# Shaping a minibinder against a universal stress protein

A histidine sits between a tyrosine and a glutamate on one helix of the target, a universal stress protein. Its ring is a distinctive partner, able both to form hydrogen bonds and to pack against hydrocarbon.

Target sequence: MASLHQLLVPVDGSQTSVKALEAAIELARLNGARLRLLYVIDELDCINGFETARAYHEQALPLMHTDGERLLAQMRSLAEEKGVMCDSVLLEAGAERLCDVVAEHARLVRADMIVLGSHGRRGLNRVLMGSDAEQIVRHAPVAVLVVKA

Starting minibinder, 69 residues: MSPDEEYIIYNQGRIDTVQKELNALLAQQVSGEAEAAEDAKLIDIAKIAIRKFKSNIVKTREKMAAAAQ

A model of the two together, with the target as the first chain:
């Protein structure tokens, strides 16, 4: 395994994504690596709840940005408390699949590893890995550490 | 009617609704207001939504075809 310098941590506020972040913090501390936190607004999943594009754009999207930025700030604080260098980005997926956004961002920041929770916000306890996590692992350009609940 | 058939009908209804919205947005695009950039964002979102609902229909039909084999 090459030296770890940059870890990418997709987060969505679920307990498993927080556990993934905690694991990534420990790895970063041990290796002197930095973290990039990634929150993705997945319009393809969110639009189902709104009748029109205007309703989604005016009502949901600003709240999702506010919520996502607040979550990222909380997660950055966890890393900073441990002395780990950490930055974050919020992206809208647009027409892209979540797994493709994650893979492209990993390339962009030259991540050495993706650290990922096994389940997301909609995860079901009776499955071993959520569908988003499975797709991210399948399409990742780098090693993936999957953290179970 | 089966749950899969109901889901297809639901998604088609969503496509029809958003398509009407998209058509209206495209007609307004020639108005030339300062809000033209917002209309372009709404057009993009509408296209994304339609693509999603069409994908849901395709996936559901594939599921139904696999179950019939």
């Amino acid at each position: 395994m090459a030296s770890l310098h940059q870890l990418l941590v997709p987060v969505d506020g679920s307990q498993t994504s927080v556990k993934a972040l905690e694991a990534a913090i420990e790895l970063a501390r041990l290796n002197g690596a930095r973290l990039r936190l990634l929150y993705v607004i997945d319009e393809l999943d969110c639009i189902n709840g709104f009748e029109t594009a205007r309703a989604y754009h005016e009502q949901a999207l600003p709240l999702m940005h506010t919520d996502g930025e607040r979550l990222l700030a909380q997660m950055r604080s966890l890393a900073e408390e441990k002395g780990v260098m950490c930055d974050s980005v919020l992206l809208e997926a647009g027409a892209e699949r979540l797994c493709d956004v994650v893979a492209e961002h990993a390339r962009l920041v030259r991540a050495d590893m993706i650290v990922l929770g096994s389940h997301g916000r909609r995860g079901l306890n009776r499955v071993l890995m959520g569908s988003d996590a499975e797709q991210i692992v399948r399409h990742a350009p780098v090693a993936v550490l999957v953290v179970k609940a | 009617m089966s749950p899969d058939e109901e889901y297809i009908i639901y998604n088609q209804g969503r496509i029809d609704t958003v398509q009407k919205e998209l058509n209206a947005l495209l007609a307004q695009q020639v108005s030339g207001e300062a809000e033209a950039a917002e209309d372009a964002k709404l057009i993009d979102i509408a296209k994304i939504a339609i693509r999603k609902f069409k994908s849901n229909i395709v996936k559901t039909r594939e599921k139904m075809a696999a179950a019939a084999q």

None of these binders was made or assayed; all structures and binding effects are predictions. Each step applied substitutions to the parent sequence, meaning the best binder up to that point.

## The faces of binder helices 1 and 2

Step 1, E21F/K41M/L42F/K52H, ranked lower than the starting sequence. Neither binder could be placed reliably on the target, so contacts could not explain the difference.

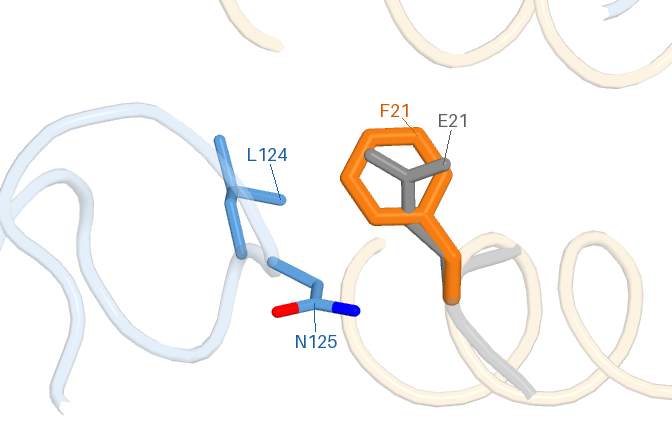
Binder E21F near target L124 and N125, with the old binder overlaid on the new pose (old side chain gray, new orange, target residues blue). These views use one predicted model apiece and draw its polar contacts as dashes; the text goes by what most predictions agree on, which may be fewer bonds.

In step 2, E21K/K41S/I45F was expected to reduce affinity. It reversed a charge on helix 1 and added an aromatic ring to helix 2, and the binding mode remained uncertain.

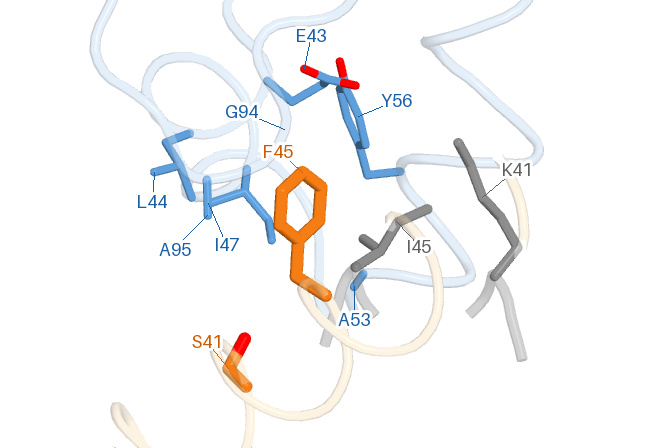
Binder I45F/K41S with target E43, L44, I47, A53 and Y56.

Step 3 tried E21K/A49R, and the modelled interaction got weaker. The binder became more positive but found no dependable placement.

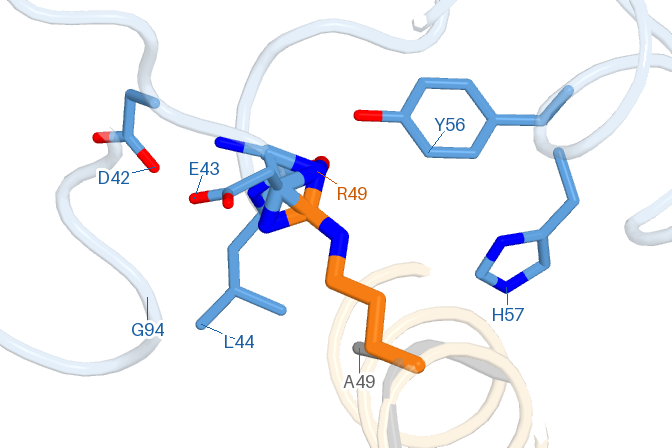
Binder A49R near target D42, E43, L44 and Y56, with the old binder overlaid on the new pose.

I45L/A46G/K52M/F53W, in step 4, was predicted to destabilize the complex. Glycine tends to loosen helices, but with the pose unresolved, no cause could be assigned.

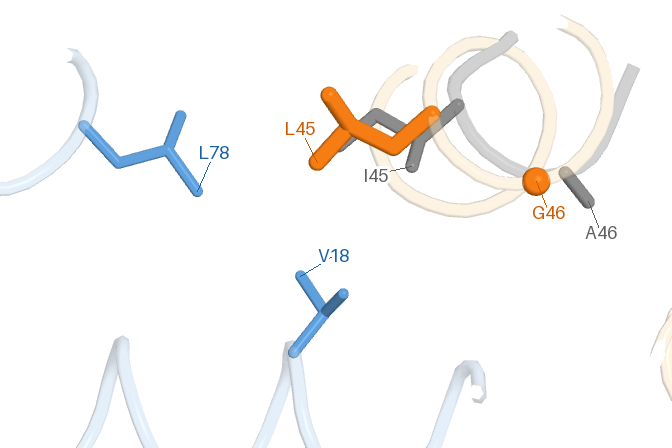
Binder I45L/A46G near target V18 and L78, with the old binder overlaid on the new pose.

Step 5, E21Q/I45M/A49I, ranked lower. Extra hydrophobic bulk on helix 2 did not define an interface in this combination.

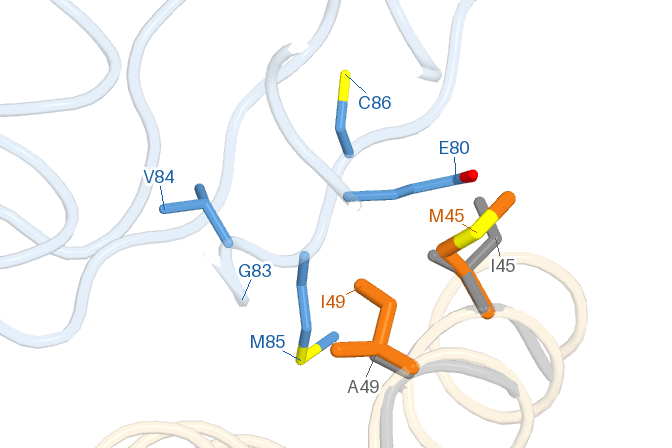
Binder I45M/A49I near target E80, V84 and M85, with the old binder overlaid on the new pose.

With V18L/A46L/K52R in step 6, the modelled interaction weakened. All three side chains grew, and the docking stayed ambiguous.

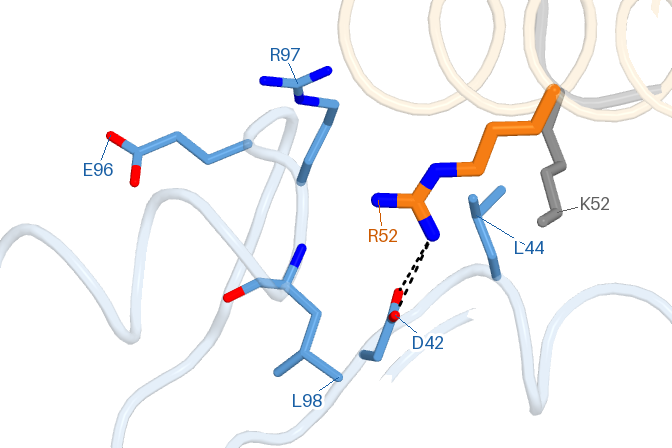
Binder K52R near target D42, L44 and E96, with the old binder overlaid on the new pose.

Step 7, Y10F/L42K/K52E, was expected to reduce affinity. Again there were no trustworthy contacts to interpret, and the starting binder remained the parent sequence.

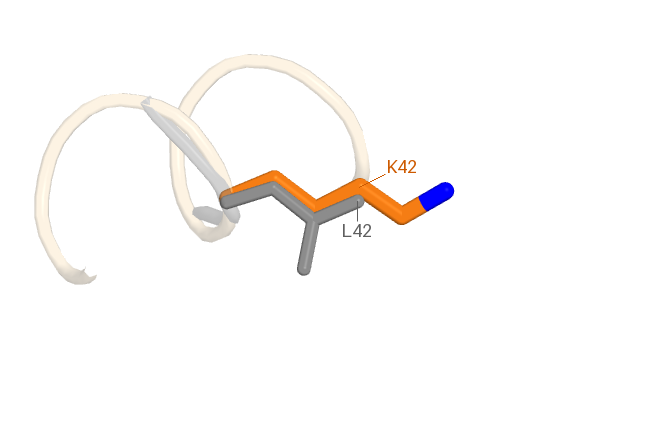
Binder L42K, with the old binder overlaid on the new pose and no target residue close enough to draw.

## Around target A53, R54 and H57

Step 8, D39Q/L42I/A49M, was predicted to stabilize the complex and became the parent sequence. A defined pose emerged, with helix 2 lying against the target. Binder I42 rested on target A53, R54 and H57, binder M49 reached target I47, T52 and A53, and binder Q39 only grazed target R54.

The hydrophobic pair plausibly mattered most. Methionine can mould itself to a nonpolar patch beyond alanine's reach, while isoleucine can cover a methyl group and the hydrocarbon stem of an arginine. None of the substitutions was tested alone, however.

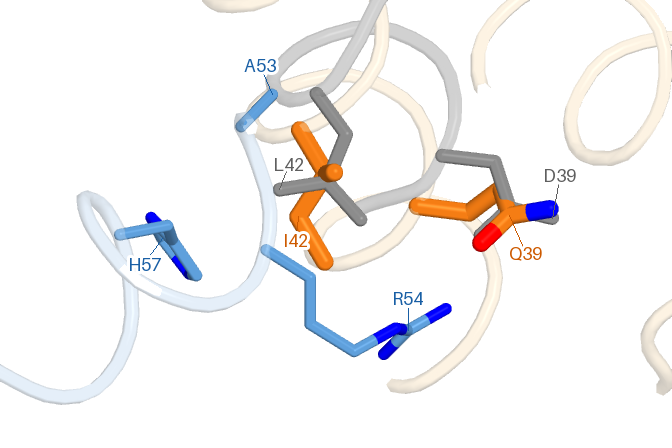
Binder L42I/D39Q with target A53, R54 and H57.

In step 9, R14N/T17R/E21Q/I42Y ranked far lower, and the defined pose was lost. In the parent sequence, binder R14 on helix 1 hydrogen-bonded to target N48 and the backbone of F50. Binder E21 lay against target T52 and A53 and bonded to the backbone of A53 and R54, while binder T17 merely brushed target E51. Asparagine may have been too short to replace arginine, or tyrosine too bulky for position 42.

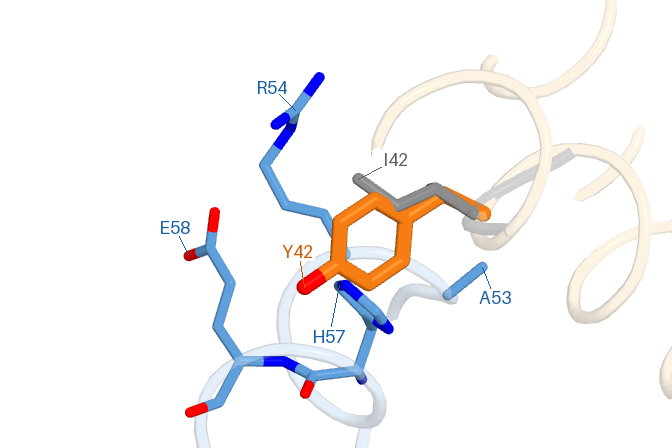
Binder I42Y near target A53, R54, H57 and E58, with the variant overlaid on the earlier pose.

Step 10, L25M/E38D, left predicted affinity about the same and was not kept. Binder residue 25 skimmed target R54 as either leucine or methionine. Binder D38 retained the packing of E38 against target H57 and added a hydrogen bond to it, and binder K52 gained contact with target I47. Additional contacts thus did not guarantee a higher rank.

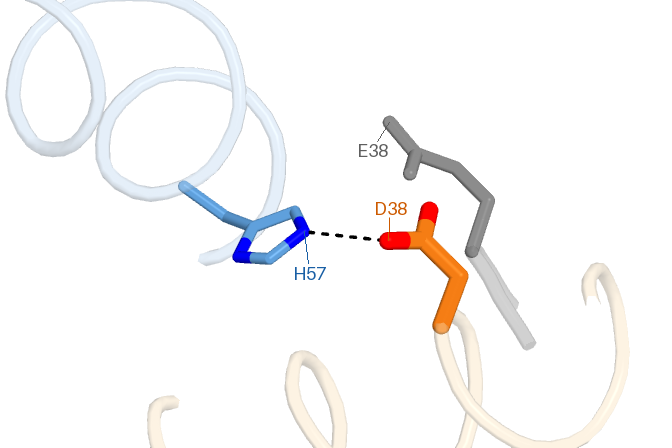
Binder E38D with target H57.

## Helix 1 and the target loop from F50 to T52

Y10E/E21R/Q39E/I45V, in step 11, was predicted to destabilize the complex greatly, leaving no reliable pose. Binder Y10 and Q39 had been marginal neighbours of target N48 and R54, respectively, whereas binder I45 had packed against target A53, Y56 and H57. Valine offered less surface there, and arginine at 21 could not accept backbone hydrogen bonds as glutamate can. Either could have contributed.

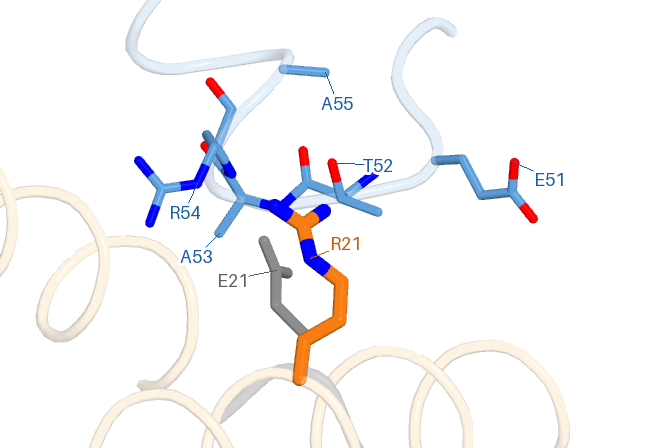
Binder E21R near target E51, T52, A53 and R54, with the variant overlaid on the earlier pose.

Step 12 introduced R14K/E21Q/E35D/Q39R, and the modelled interaction became much weaker. The binder's placement was no longer clear. Binder E35 had lacked a stable contact, so suspicion fell elsewhere: lysine lacks arginine's broad array of hydrogen-bond donors, glutamine removed the charge at 21, and binder R39 may have repelled target R54.

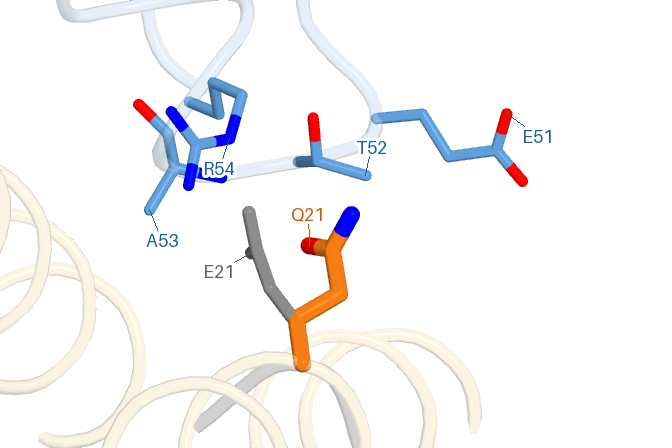
Binder E21Q near target E51, T52, A53 and R54, with the variant overlaid on the earlier pose.

In step 13, R14T/L25Y/Q39W/I45L was expected to reduce affinity. The pose shifted, although binder L45 kept the same partners as I45. Binder Y25 gained a hydrogen bond to target R54, and binder W39 made no lasting contact. Binder T14 only brushed target F50 and E51, without the hydrogen bonds of R14. Together with steps 9 and 12, this suggested a role for the arginine, though it never changed alone.

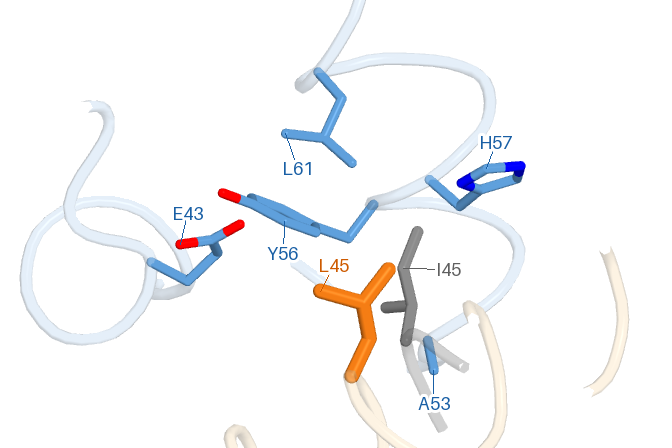
Binder I45L with target E43, A53, Y56, H57 and L61.

## Helix 2 from target H57 to E43 and E92

Step 14, I42L/R51V, was expected to enhance affinity and became the parent sequence. Binder L42 kept target R54 and H57 but lost A53. Binder R51 had leaned on target A95, whereas V51 had no consistent partner. The gains appeared elsewhere: binder E38 formed a salt bridge with target R54, and binder K52 settled against target I47 and N48. The benefit may therefore have been indirect.

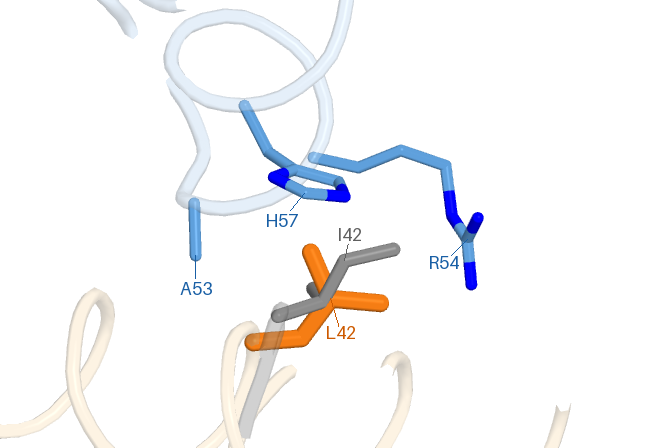
Binder I42L with target A53, R54 and H57.

With E21D/L42I/I45K/A46S in step 15, the modelled interaction got stronger, and all four substitutions were carried forward. Binder K45 kept the packing of I45 on target Y56, gave up A53 and H57, and formed salt bridges with target E43 and E92. Lysine plausibly suited this spot because its hydrocarbon stem could lie on the ring while its amine reached the acids.

Binder I42 still packed against target R54 and H57, and binder S46, like the alanine before it, just grazed target A53. The shorter binder D21 lost the contacts of E21, so those were dispensable in this setting. Binder R14 exchanged a backbone hydrogen bond at target N48 for one at E51. Binder E38 traded its salt bridge with target R54 for packing and a hydrogen bond at H57, and binder K41 lost its salt bridge with target E92.

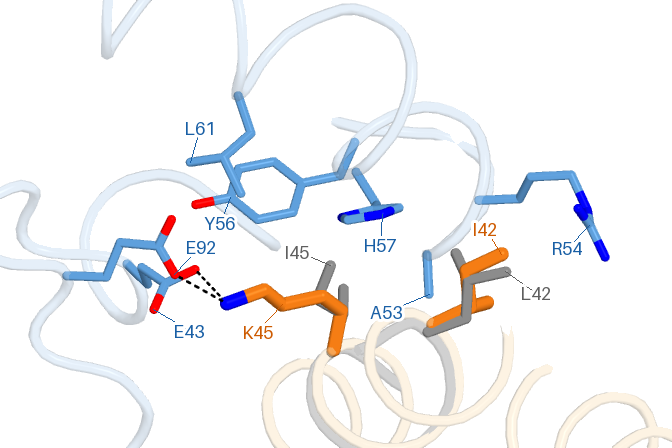
Binder I45K/L42I with target E43, R54, Y56, H57 and E92.

Step 16, K45E/S46T/F53I, ranked far lower and yielded no dependable pose. Glutamate at 45 replaced the partner of target E43 and E92 with a like charge, making repulsion a likely cause. Removing the ring of binder F53 from target N48, or enlarging binder residue 46 beside target A53, may have added to the loss.

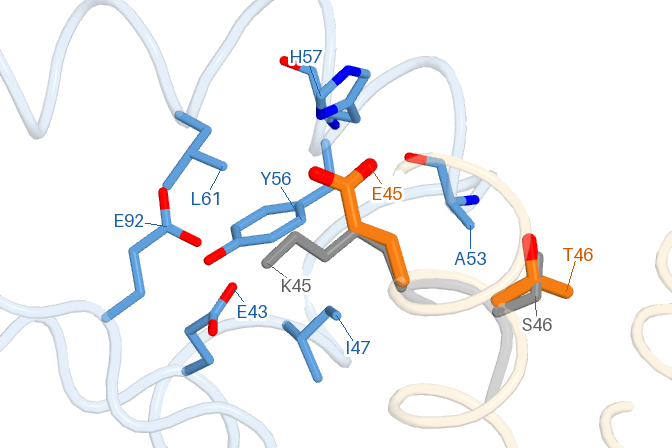
Binder K45E/S46T near target E43, A53, Y56 and E92, with the variant overlaid on the earlier pose.

In step 17, K45T/S46A/I48K/K52L was predicted to destabilize the complex severely, and the docking became uncertain. Threonine could not supply the salt bridges of binder K45. Binder I48 had fitted against target E43, I47 and G94, while binder K52 had lain along target L44, I47 and N48 and hydrogen-bonded to the L44 backbone, which a leucine side chain cannot do. Alanine at 46 had been tolerated earlier, so the other substitutions seemed likelier causes.

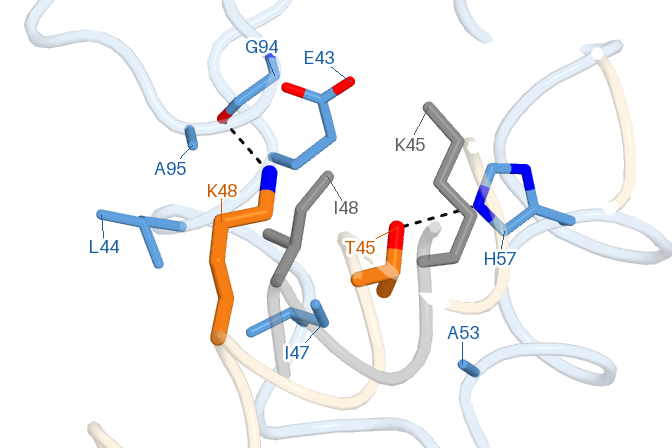
Binder K45T/I48K with target E43, L44, I47, H57 and G94.

Step 18, L25E/I42Q, was expected to reduce affinity sharply, and no clear pose remained. Binder L25 had been at the fringe of target R54, and an acid there did not rescue the variant. Putting a polar amide where binder I42 had covered target R54 and H57 was the more plausible cause, though it was not isolated.

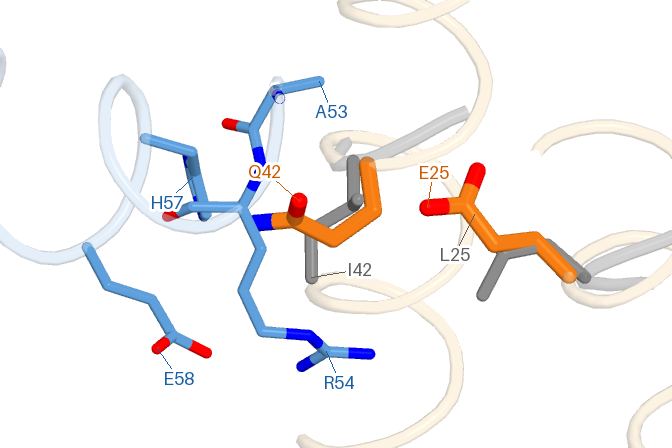
Binder I42Q/L25E near target A53, R54, H57 and E58, with the variant overlaid on the earlier pose.

## The whole interface

The best design came from step 15. It carried E21D/D39Q/L42I/I45K/A46S/A49M/R51V, ranked far higher than the start and had a confidently predicted interface.

Final sequence: MSPDEEYIIYNQGRIDTVQKDLNALLAQQVSGEAEAAEQAKIIDKSKIMIVKFKSNIVKTREKMAAAAQ

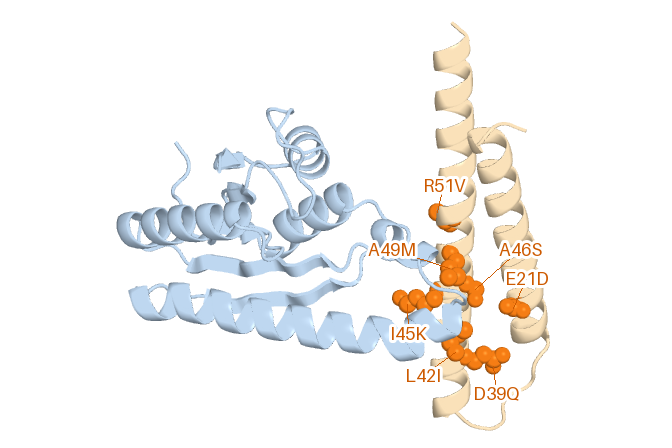
The final complex, with the target pale blue, the binder pale orange and side chains that differ from the start as orange spheres.

The predictions favored a binder whose helix 2 combined hydrophobic packing with well-placed charges. Position 42 suited isoleucine or leucine against target R54 and H57, and position 45 suited lysine across target Y56, reaching E43 and E92. Nonpolar binder I48 and M49 covered target I47, with the methionine extending to F50, T52 and A53. At one end, an acid at binder position 38 and binder K41 met target H57. At the other, binder V51, K52 and F53 covered the patch around target L44 and N48. On helix 1, arginine was favored at 14, bonding to the backbone of target F50 and E51.

The predictions disfavored variants that replaced binder R14, put tyrosine or glutamine at 42, placed an acid at 45, or disturbed I48, K52 or F53. Because substitutions always came in groups, each of these preferences remained an inference.